A phenylalanine on a short helix near the amino terminus marks this site on ferrous iron transport protein A from a Bacillota bacterium. Nonpolar residues surround it, with a glutamate and an arginine nearby. The binder is a nanobody, numbered sequentially along its chain rather than by an antibody scheme. Every structure and outcome here is a computed prediction, and none comes from an assay.

Target: MPLPFAPIGKQLRIVKIRGEEKNNKHLAALGLVPGESILLMSEQNGAVVINVKESRLGLDRAVSMGIEVVVIA

Starting nanobody: QVQLVESGGGLVQAGGSLRLSCAASGIGGGIDKMGWYRQAPGKERELVAGIFDDPDVTYYADSVKGRFTISRDNAKNTVYLQMNSLKPEDTAVYYCAAQEGRRWQLRYWGQGTQVTVSS

The two are predicted to dock like this:
């Protein structure tokens, strides 16, 4: 499911990242790749704050809707 | 304070249609993003469709694209799910979830409505 629709406060696994290859390389440099675990900290109308590798990151709706996740805990 | 009430579920034959409603009350800041989710017995809850504050911005799971339509009536704080060409695999409890515009760390859930599609 797209990241903004995932449960807040649950551990998530990235299963797919949709979008242009250039943008996906930028996300990968931030640690956002398929197989990575993240935590959804907050969400409002598609904008999110996540925790990845002990860092907090803000993503807008356009980016977050391209990150597909499953719940792992 | 915030309450979501789903309605419109029932038993329907394959190929039939149902329209689900989710009425929200106690919302002080209006409804931002809303979603319809479903859960079949023994399975994980899955996202079916979503709608943002702009009613033209929607999302559909691949399994329901072209068959289901999400819409909203902001004057009534109500979201709808029109379900056409129903299949037995659509059988589940359907839940709506809403985000209040002032409390973006809180997500509210309804109690669910049963949809059963017979073959």
């Amino acid at each position: 499911m797209p990241l903004p629709f995932a449960p807040i406060g649950k551990q998530l696994r990235i299963v797919k990242i949709r979008g242009e290859e250039k943008n996906n390389k930028h996300l990968a440099a931030l640690g956002l790749v398929p197989g990575e675990s993240i935590l959804l900290m907050s969400e409002q109308n598609g904008a999110v704050v996540i925790n990845v590798k002990e860092s907090r990151l803000g993503l807008d709706r356009a980016v977050s809707m391209g990150i597909e996740v499953v719940v792992i805990a | 304070q915030v309450q979501l009430v789903e309605s419109g579920g029932g038993l329907v034959q394959a190929g039939g249609s149902l329209r689900l409603s989710c009425a929200a009350s106690g919302i002080g800041g209006g409804i931002d993003k809303m979603g319809w989710y479903r859960q079949a017995p023994g399975k994980e809850r899955e996202l079916v469709a979503g709608i943002f504050d702009d009613p033209d911005v929607t999302y559909y799971a691949d399994s329901v694209k072209g068959r289901f339509t999400i819409s909203r009536d902001n004057a009534k704080n109500t979201v709808y799910l029109q379900m056409n060409s129903l299949k037995p695999e659509d059988t589940a409890v359907y839940y709506c979830a809403a985000q209040e515009g002032r409390r973006w760390q809180l997500r509210y859930w309804g109690q669910g409505t049963q949809v059963t599609v017979s073959s």

The phenylalanine is target F5. At the start, binder F52 in CDR2 lies against it and against target N45, G46, R61 and M65, while binder K33 in CDR1 and R107 in CDR3 pair with target E43. Each mutant is compared with the baseline, the best design so far.

The first mutant makes two swaps in CDR2, D53L and Y59H, and the modelled interface holds level. Leucine gives up the aspartate's hydrogen bonds to target N45 and its salt bridge with R61, while histidine keeps the tyrosine's packing on target P2 and M65. The lost polar contacts appear dispensable here, unless the other swap offsets them. The starting design remains the baseline.

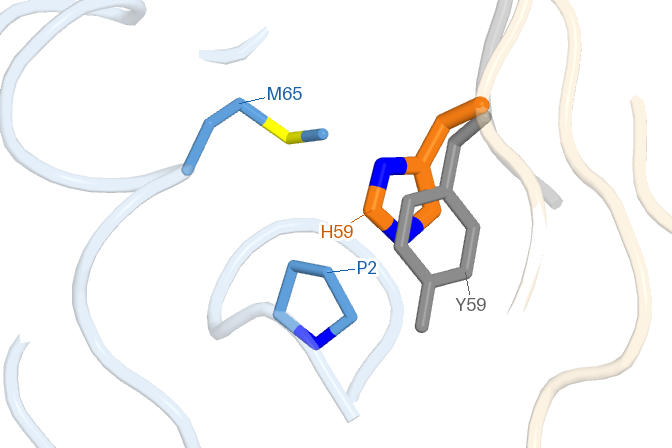
Y59H beside target P2 and M65, with the old side chain gray, the new one orange and target residues blue. Only one of the repeated predictions is pictured each time, with dashes for its possible hydrogen bonds; some don't hold up in repeat predictions, and the text doesn't count them.

With K33L in CDR1, P55D in CDR2 and G101T in CDR3, the modelled interface improves. The new aspartate forms a salt bridge with target R61, as does the neighbouring binder D54. Leucine makes no lasting contact, forfeiting the lysine's links to target P4, F5 and E43, and threonine only grazes target Q44, to which the glycine backbone was hydrogen-bonded. Better charge pairing at R61 is a plausible cause, though no swap is isolated. All three enter the baseline.

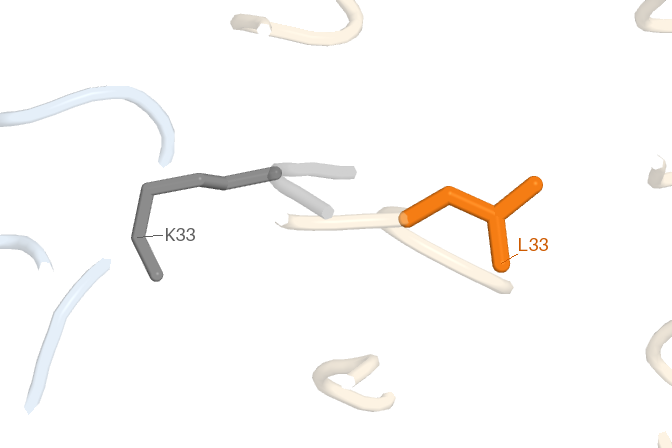
K33L, with the old binder laid onto the new pose and no target residue close enough to be drawn.

Y59L in CDR2 and Q105F in CDR3 make the modelled interface deteriorate. Leucine retains target P2 but trades M65 for F5, and phenylalanine rests on target S42 as the glutamine did. Losing the methionine contact may matter, as may setting a nonpolar ring against a polar serine. Neither swap is kept.

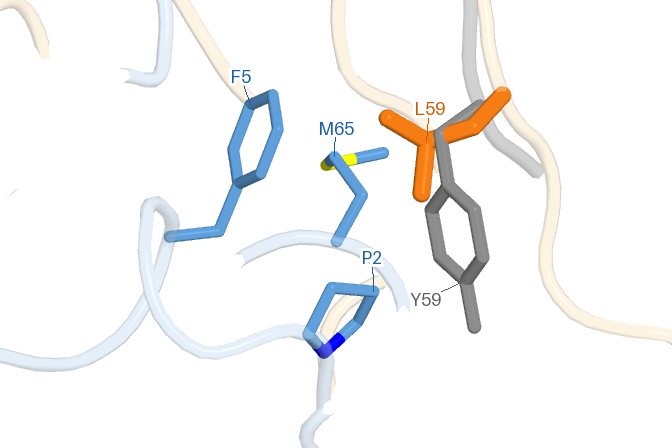
Y59L with target P2, F5 and M65.

The next mutant pairs D54G in CDR2 with R107D in CDR3, and the modelled interface deteriorates. Glycine cannot bridge to target R61. The arginine had hydrogen-bonded to the target backbone at P4, F5 and A6, packed on I8 and paired with E43, whereas aspartate manages only a bond to the I8 backbone. Removing a partner from both target charges probably accounts for the loss, and the baseline stands.

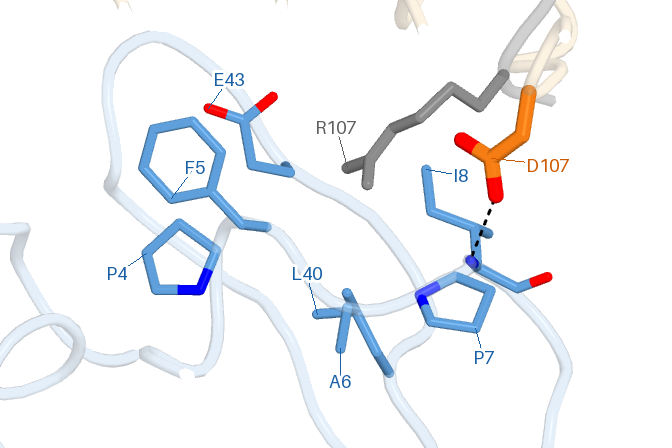
R107D with the target stretch from P4 to I8, plus L40 and E43.

When F52R and D53S are made in CDR2, the modelled interface deteriorates sharply. No reliable pose emerges, so only the old contacts offer clues. Binder D53 was by now hardly touching target N45, but F52 spanned target P4, F5, N45, G46, R61 and M65. Arginine would bring a positive charge onto this partly nonpolar patch, close to the target's own R61.

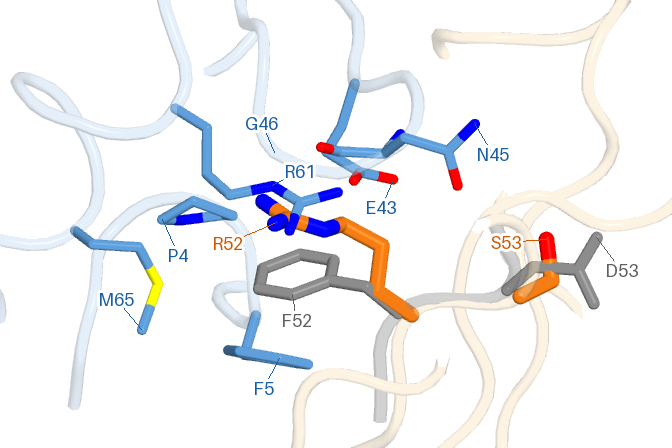
F52R and D53S laid onto the earlier design's pose, near target F5, N45, R61 and M65.

F52S, D54Y and Y59L, all in CDR2, bring a steep deterioration of the modelled interface. The binder cannot be placed with confidence. Serine is too small to cover the phenylalanine's patch, and tyrosine lacks the charge that paired with target R61. Either could contribute, as could the leucine, and the baseline is unchanged.

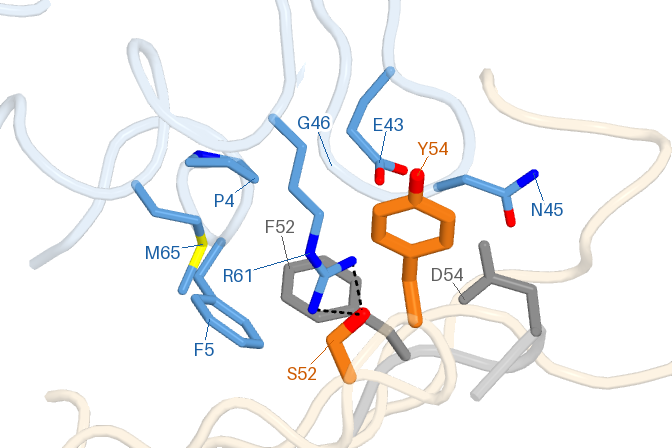
F52S and D54Y near target P4, F5, N45, R61 and M65.

The CDR2 swaps D54Q and D55W cause the modelled interface to deteriorate greatly. There is no dependable pose to inspect, but both aspartates had formed salt bridges with target R61. Neutral replacements leave that arginine without these partners, and the bulk of tryptophan may add to the difficulty.

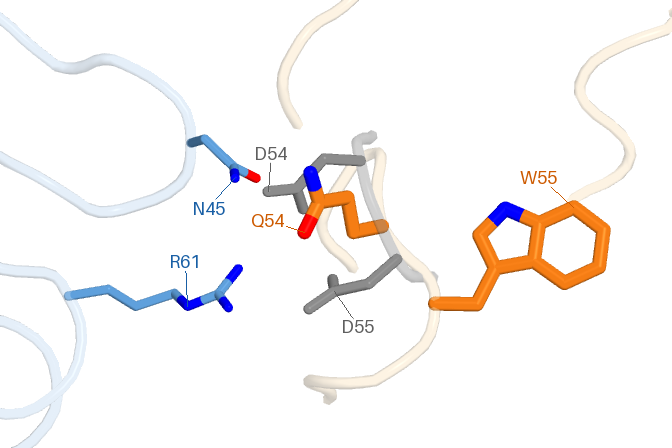
D54Q and D55W with target N45 and R61.

Combining Y59M in CDR2 with R107K in CDR3 makes the modelled interface deteriorate severely. The pose becomes uncertain. Lysine preserves the charge that faced target E43, but lacks the broad guanidinium group with which arginine reaches several backbone carbonyls. Methionine removes the ring from target P2 and M65. These losses cannot be separated, and both swaps are dropped.

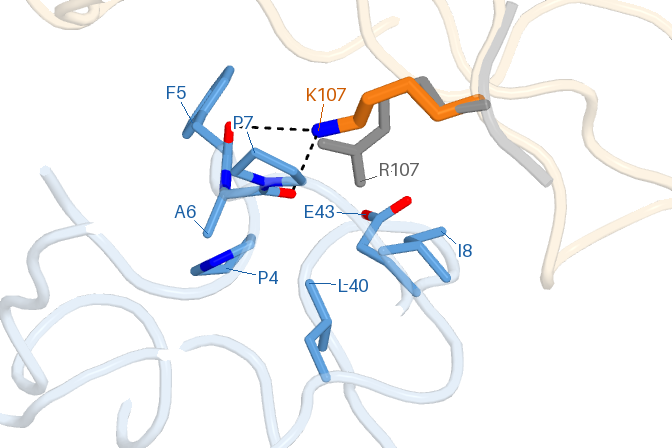
R107K with target P4, F5, A6, I8 and E43.

For G50L and V57N in CDR2, the result is a large deterioration of the modelled interface. No trustworthy pose is found. The original residues merely brushed target F5 and R61, respectively, so lost contacts explain little. One possibility is that the absence of a side chain at binder position 50 leaves room that the F5 ring needs.

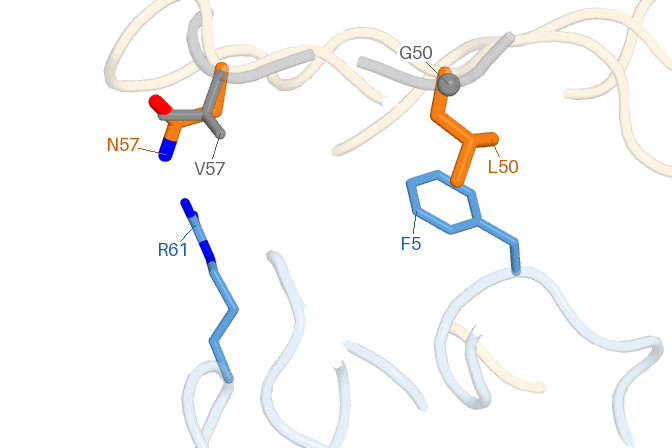
G50L and V57N laid onto the earlier design's pose, with target F5 and R61.

With D55I and Y59W in CDR2, the modelled interface deteriorates. Tryptophan keeps target P2 and M65 and adds M1, but isoleucine loses the salt bridge to R61 and finds no replacement. The broader nonpolar contact apparently fails to repay the lost charge pair, so the baseline stays.

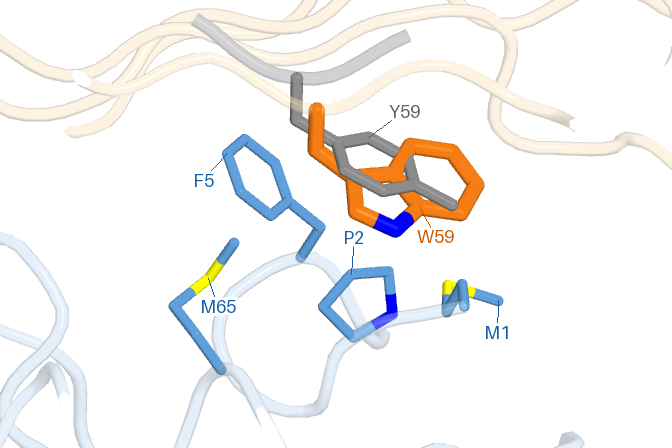
Y59W with target M1, P2, F5 and M65.

D32S in CDR1 and Q99R in CDR3 improve the modelled interface. Both original residues had only marginal contacts. Serine now hydrogen-bonds to target E43, while arginine forms a salt bridge with it, packs on I8 and bonds to the backbone of P4 and A6. Removing a negative charge and adding a positive one should both suit the glutamate. Elsewhere, binder D62 pairs with target R18, binder D54 loses its bridge to R61, and binder R107 releases target P4. This mutant becomes the baseline.

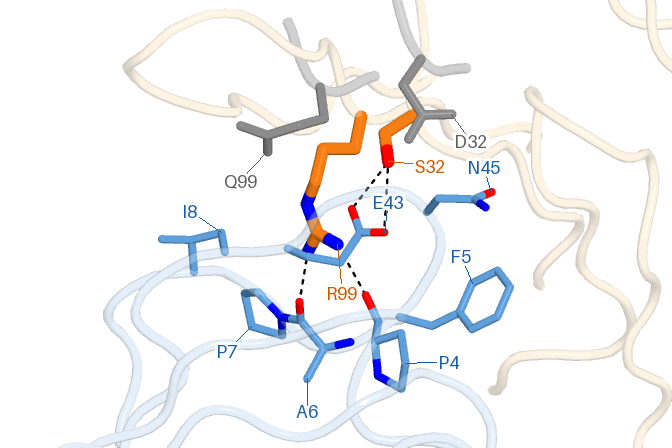
Q99R and D32S with target P4, A6, I8, E43 and N45.

A mutant carrying D55Y and V57Q in CDR2 and R107I in CDR3 sees the modelled interface deteriorate. Tyrosine loses the bridge to target R61, although binder D54 regains its own and glutamine packs there as valine did. Isoleucine keeps contact with target P7 but cannot hydrogen-bond to the F5 backbone, which binder Y37 also releases. These polar losses are the likely cost, and nothing carries forward.

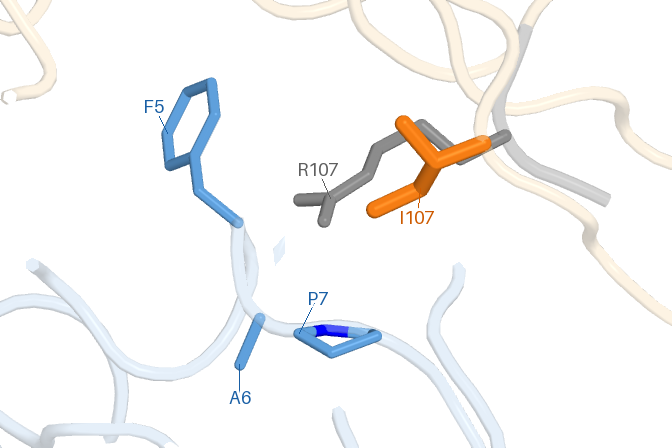
R107I with target F5, A6 and P7.

L33I in CDR1, together with F52D and Y59K in CDR2, makes the modelled interface deteriorate heavily. No convincing pose remains. In the baseline, binder L33 has settled against target P4, F5 and E43, and isoleucine would alter that fit. The other swaps put charges where aromatic rings covered target P2, F5 and M65, probably the more disruptive change.

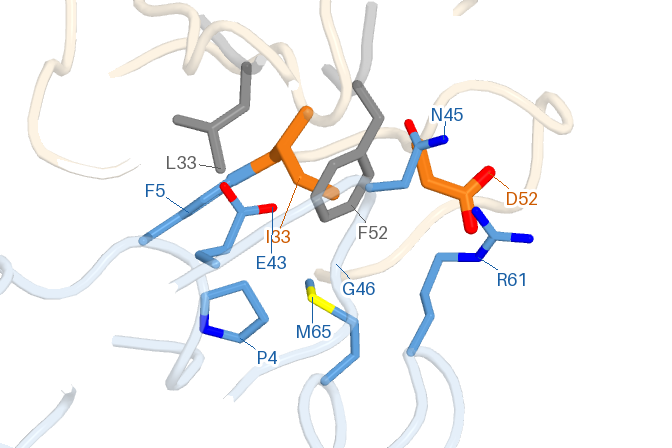
F52D and L33I with target P4, F5, E43, R61 and M65.

After G29S in CDR1 and Q105N in CDR3, the modelled interface improves. Binder position 29 has no sustained contact before or after. The shorter asparagine keeps the glutamine's packing on target I8 and its bond to the E43 backbone, but leaves S42. The gain may be indirect: binder S32 now bonds to the target N45 backbone, binder T101 packs on target Q44, and binder D54 bridges to target R61 again. Both swaps join the baseline.

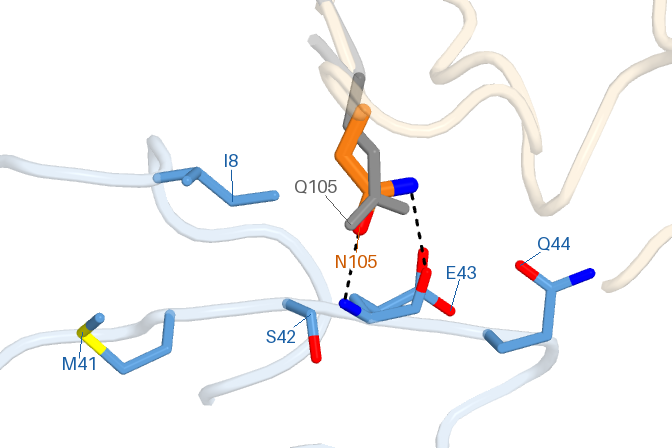
Q105N with target I8, S42, E43 and Q44.

D54G in CDR2, with W104Y and R107D in CDR3, leaves the modelled interface about the same. Glycine loses the bridge to target R61, aspartate loses the bond to the target F5 backbone, and neither aromatic residue at binder position 104 holds a contact. D54G and R107D were costly together earlier. They may be tolerated now because binder R99 serves target E43 and the nearby backbone, though W104Y could also contribute. The baseline is retained.

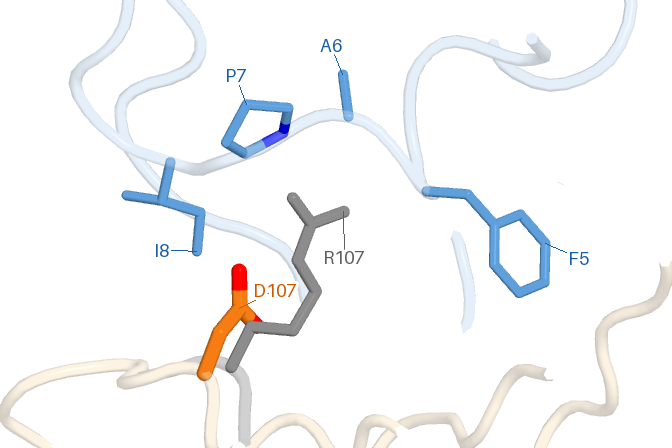
R107D with target F5, A6, P7 and I8.

With S32R in CDR1, Y59M in CDR2 and R99I in CDR3, the modelled interface deteriorates drastically. The pose is unresolved. Isoleucine can reproduce neither the arginine's salt bridge to target E43 nor its backbone hydrogen bonds, and a new arginine in the small serine's place evidently does not compensate. The ring over target P2 and M65 is also gone.

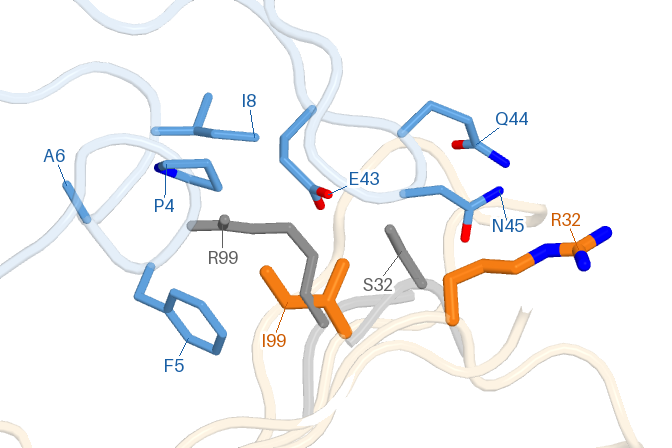
R99I and S32R laid onto the earlier design's pose, with target P4, A6, I8, E43 and N45.

The CDR3 swaps R99Q and N105Y produce a major deterioration of the modelled interface. Glutamine only skims target I8 and E43, losing the salt bridge and the bonds to P4 and A6. Tyrosine gives up the asparagine's bond to the target E43 backbone. Binder W104 picks up a backbone bond there and packs on target Q44, but this seems a poor substitute, and the baseline stands.

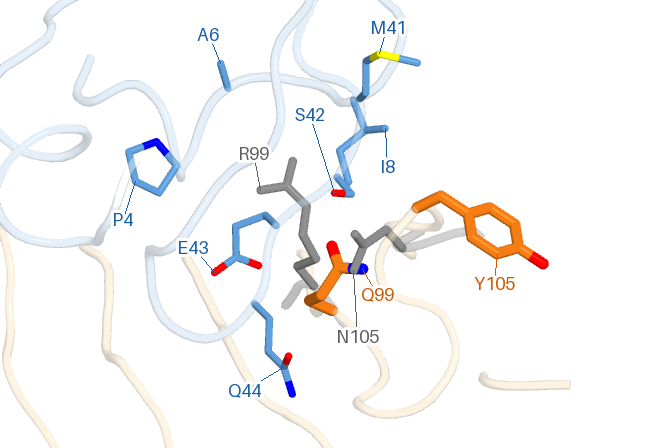
R99Q and N105Y with target P4, A6, I8, S42 and E43.

R102G and W104Y, both in CDR3, improve the modelled interface. The arginine had no stable contact, whereas glycine hydrogen-bonds through its backbone to target Q44, perhaps because it lets the loop bend closer. Binder position 104 stays clear of the target, so the contacts suggest no role for the tyrosine. Both swaps are kept.

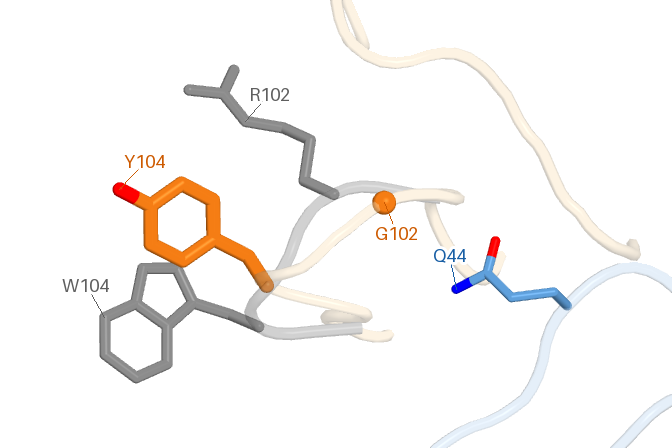
R102G and W104Y with target Q44.

This mutant is the best design overall, with a confidently modelled interface that is greatly improved over the start. It carries G29S, D32S, K33L, P55D, Q99R, G101T, R102G, W104Y and Q105N.

Final nanobody: QVQLVESGGGLVQAGGSLRLSCAASGIGSGISLMGWYRQAPGKERELVAGIFDDDDVTYYADSVKGRFTISRDNAKNTVYLQMNSLKPEDTAVYYCAARETGRYNLRYWGQGTQVTVSS

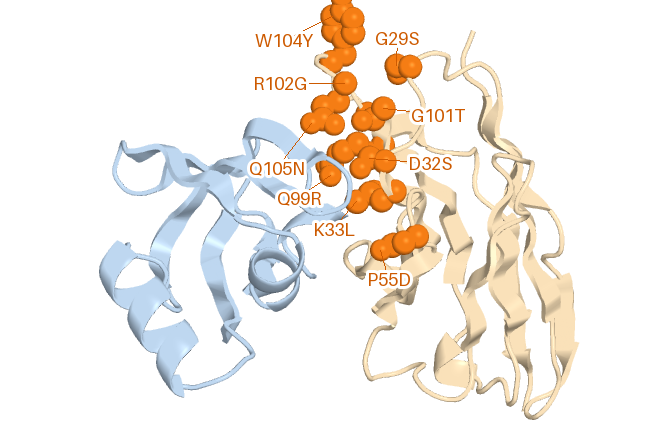
The final complex, with the target pale blue, the binder pale orange and the side chains that differ from the start as orange spheres.

The predictions favor a nonpolar centre flanked by matched charges, although the swaps came in groups and individual roles remain inferences. Around target F5, they favor an aromatic ring at binder position 52, supported by L33 and framework L47, with framework Y37 bonding to the target backbone. Binder position 59 suits a ring over target P2 and M65. Target E43 is best served by arginine at binder position 99, which also reaches the P4 and A6 backbone, with small polar residues at binder positions 32 and 105. Target R61 favors an aspartate at binder position 55, while binder D54 and R107 appear more negotiable once R99 is present. Binder T101 and a flexible G102 supply hydrogen bonds to target Q44.

The predictions argue against charged or small residues in place of binder F52, neutral replacements for binder D55 or R99, and, more tentatively, added bulk at binder positions 50 and 105.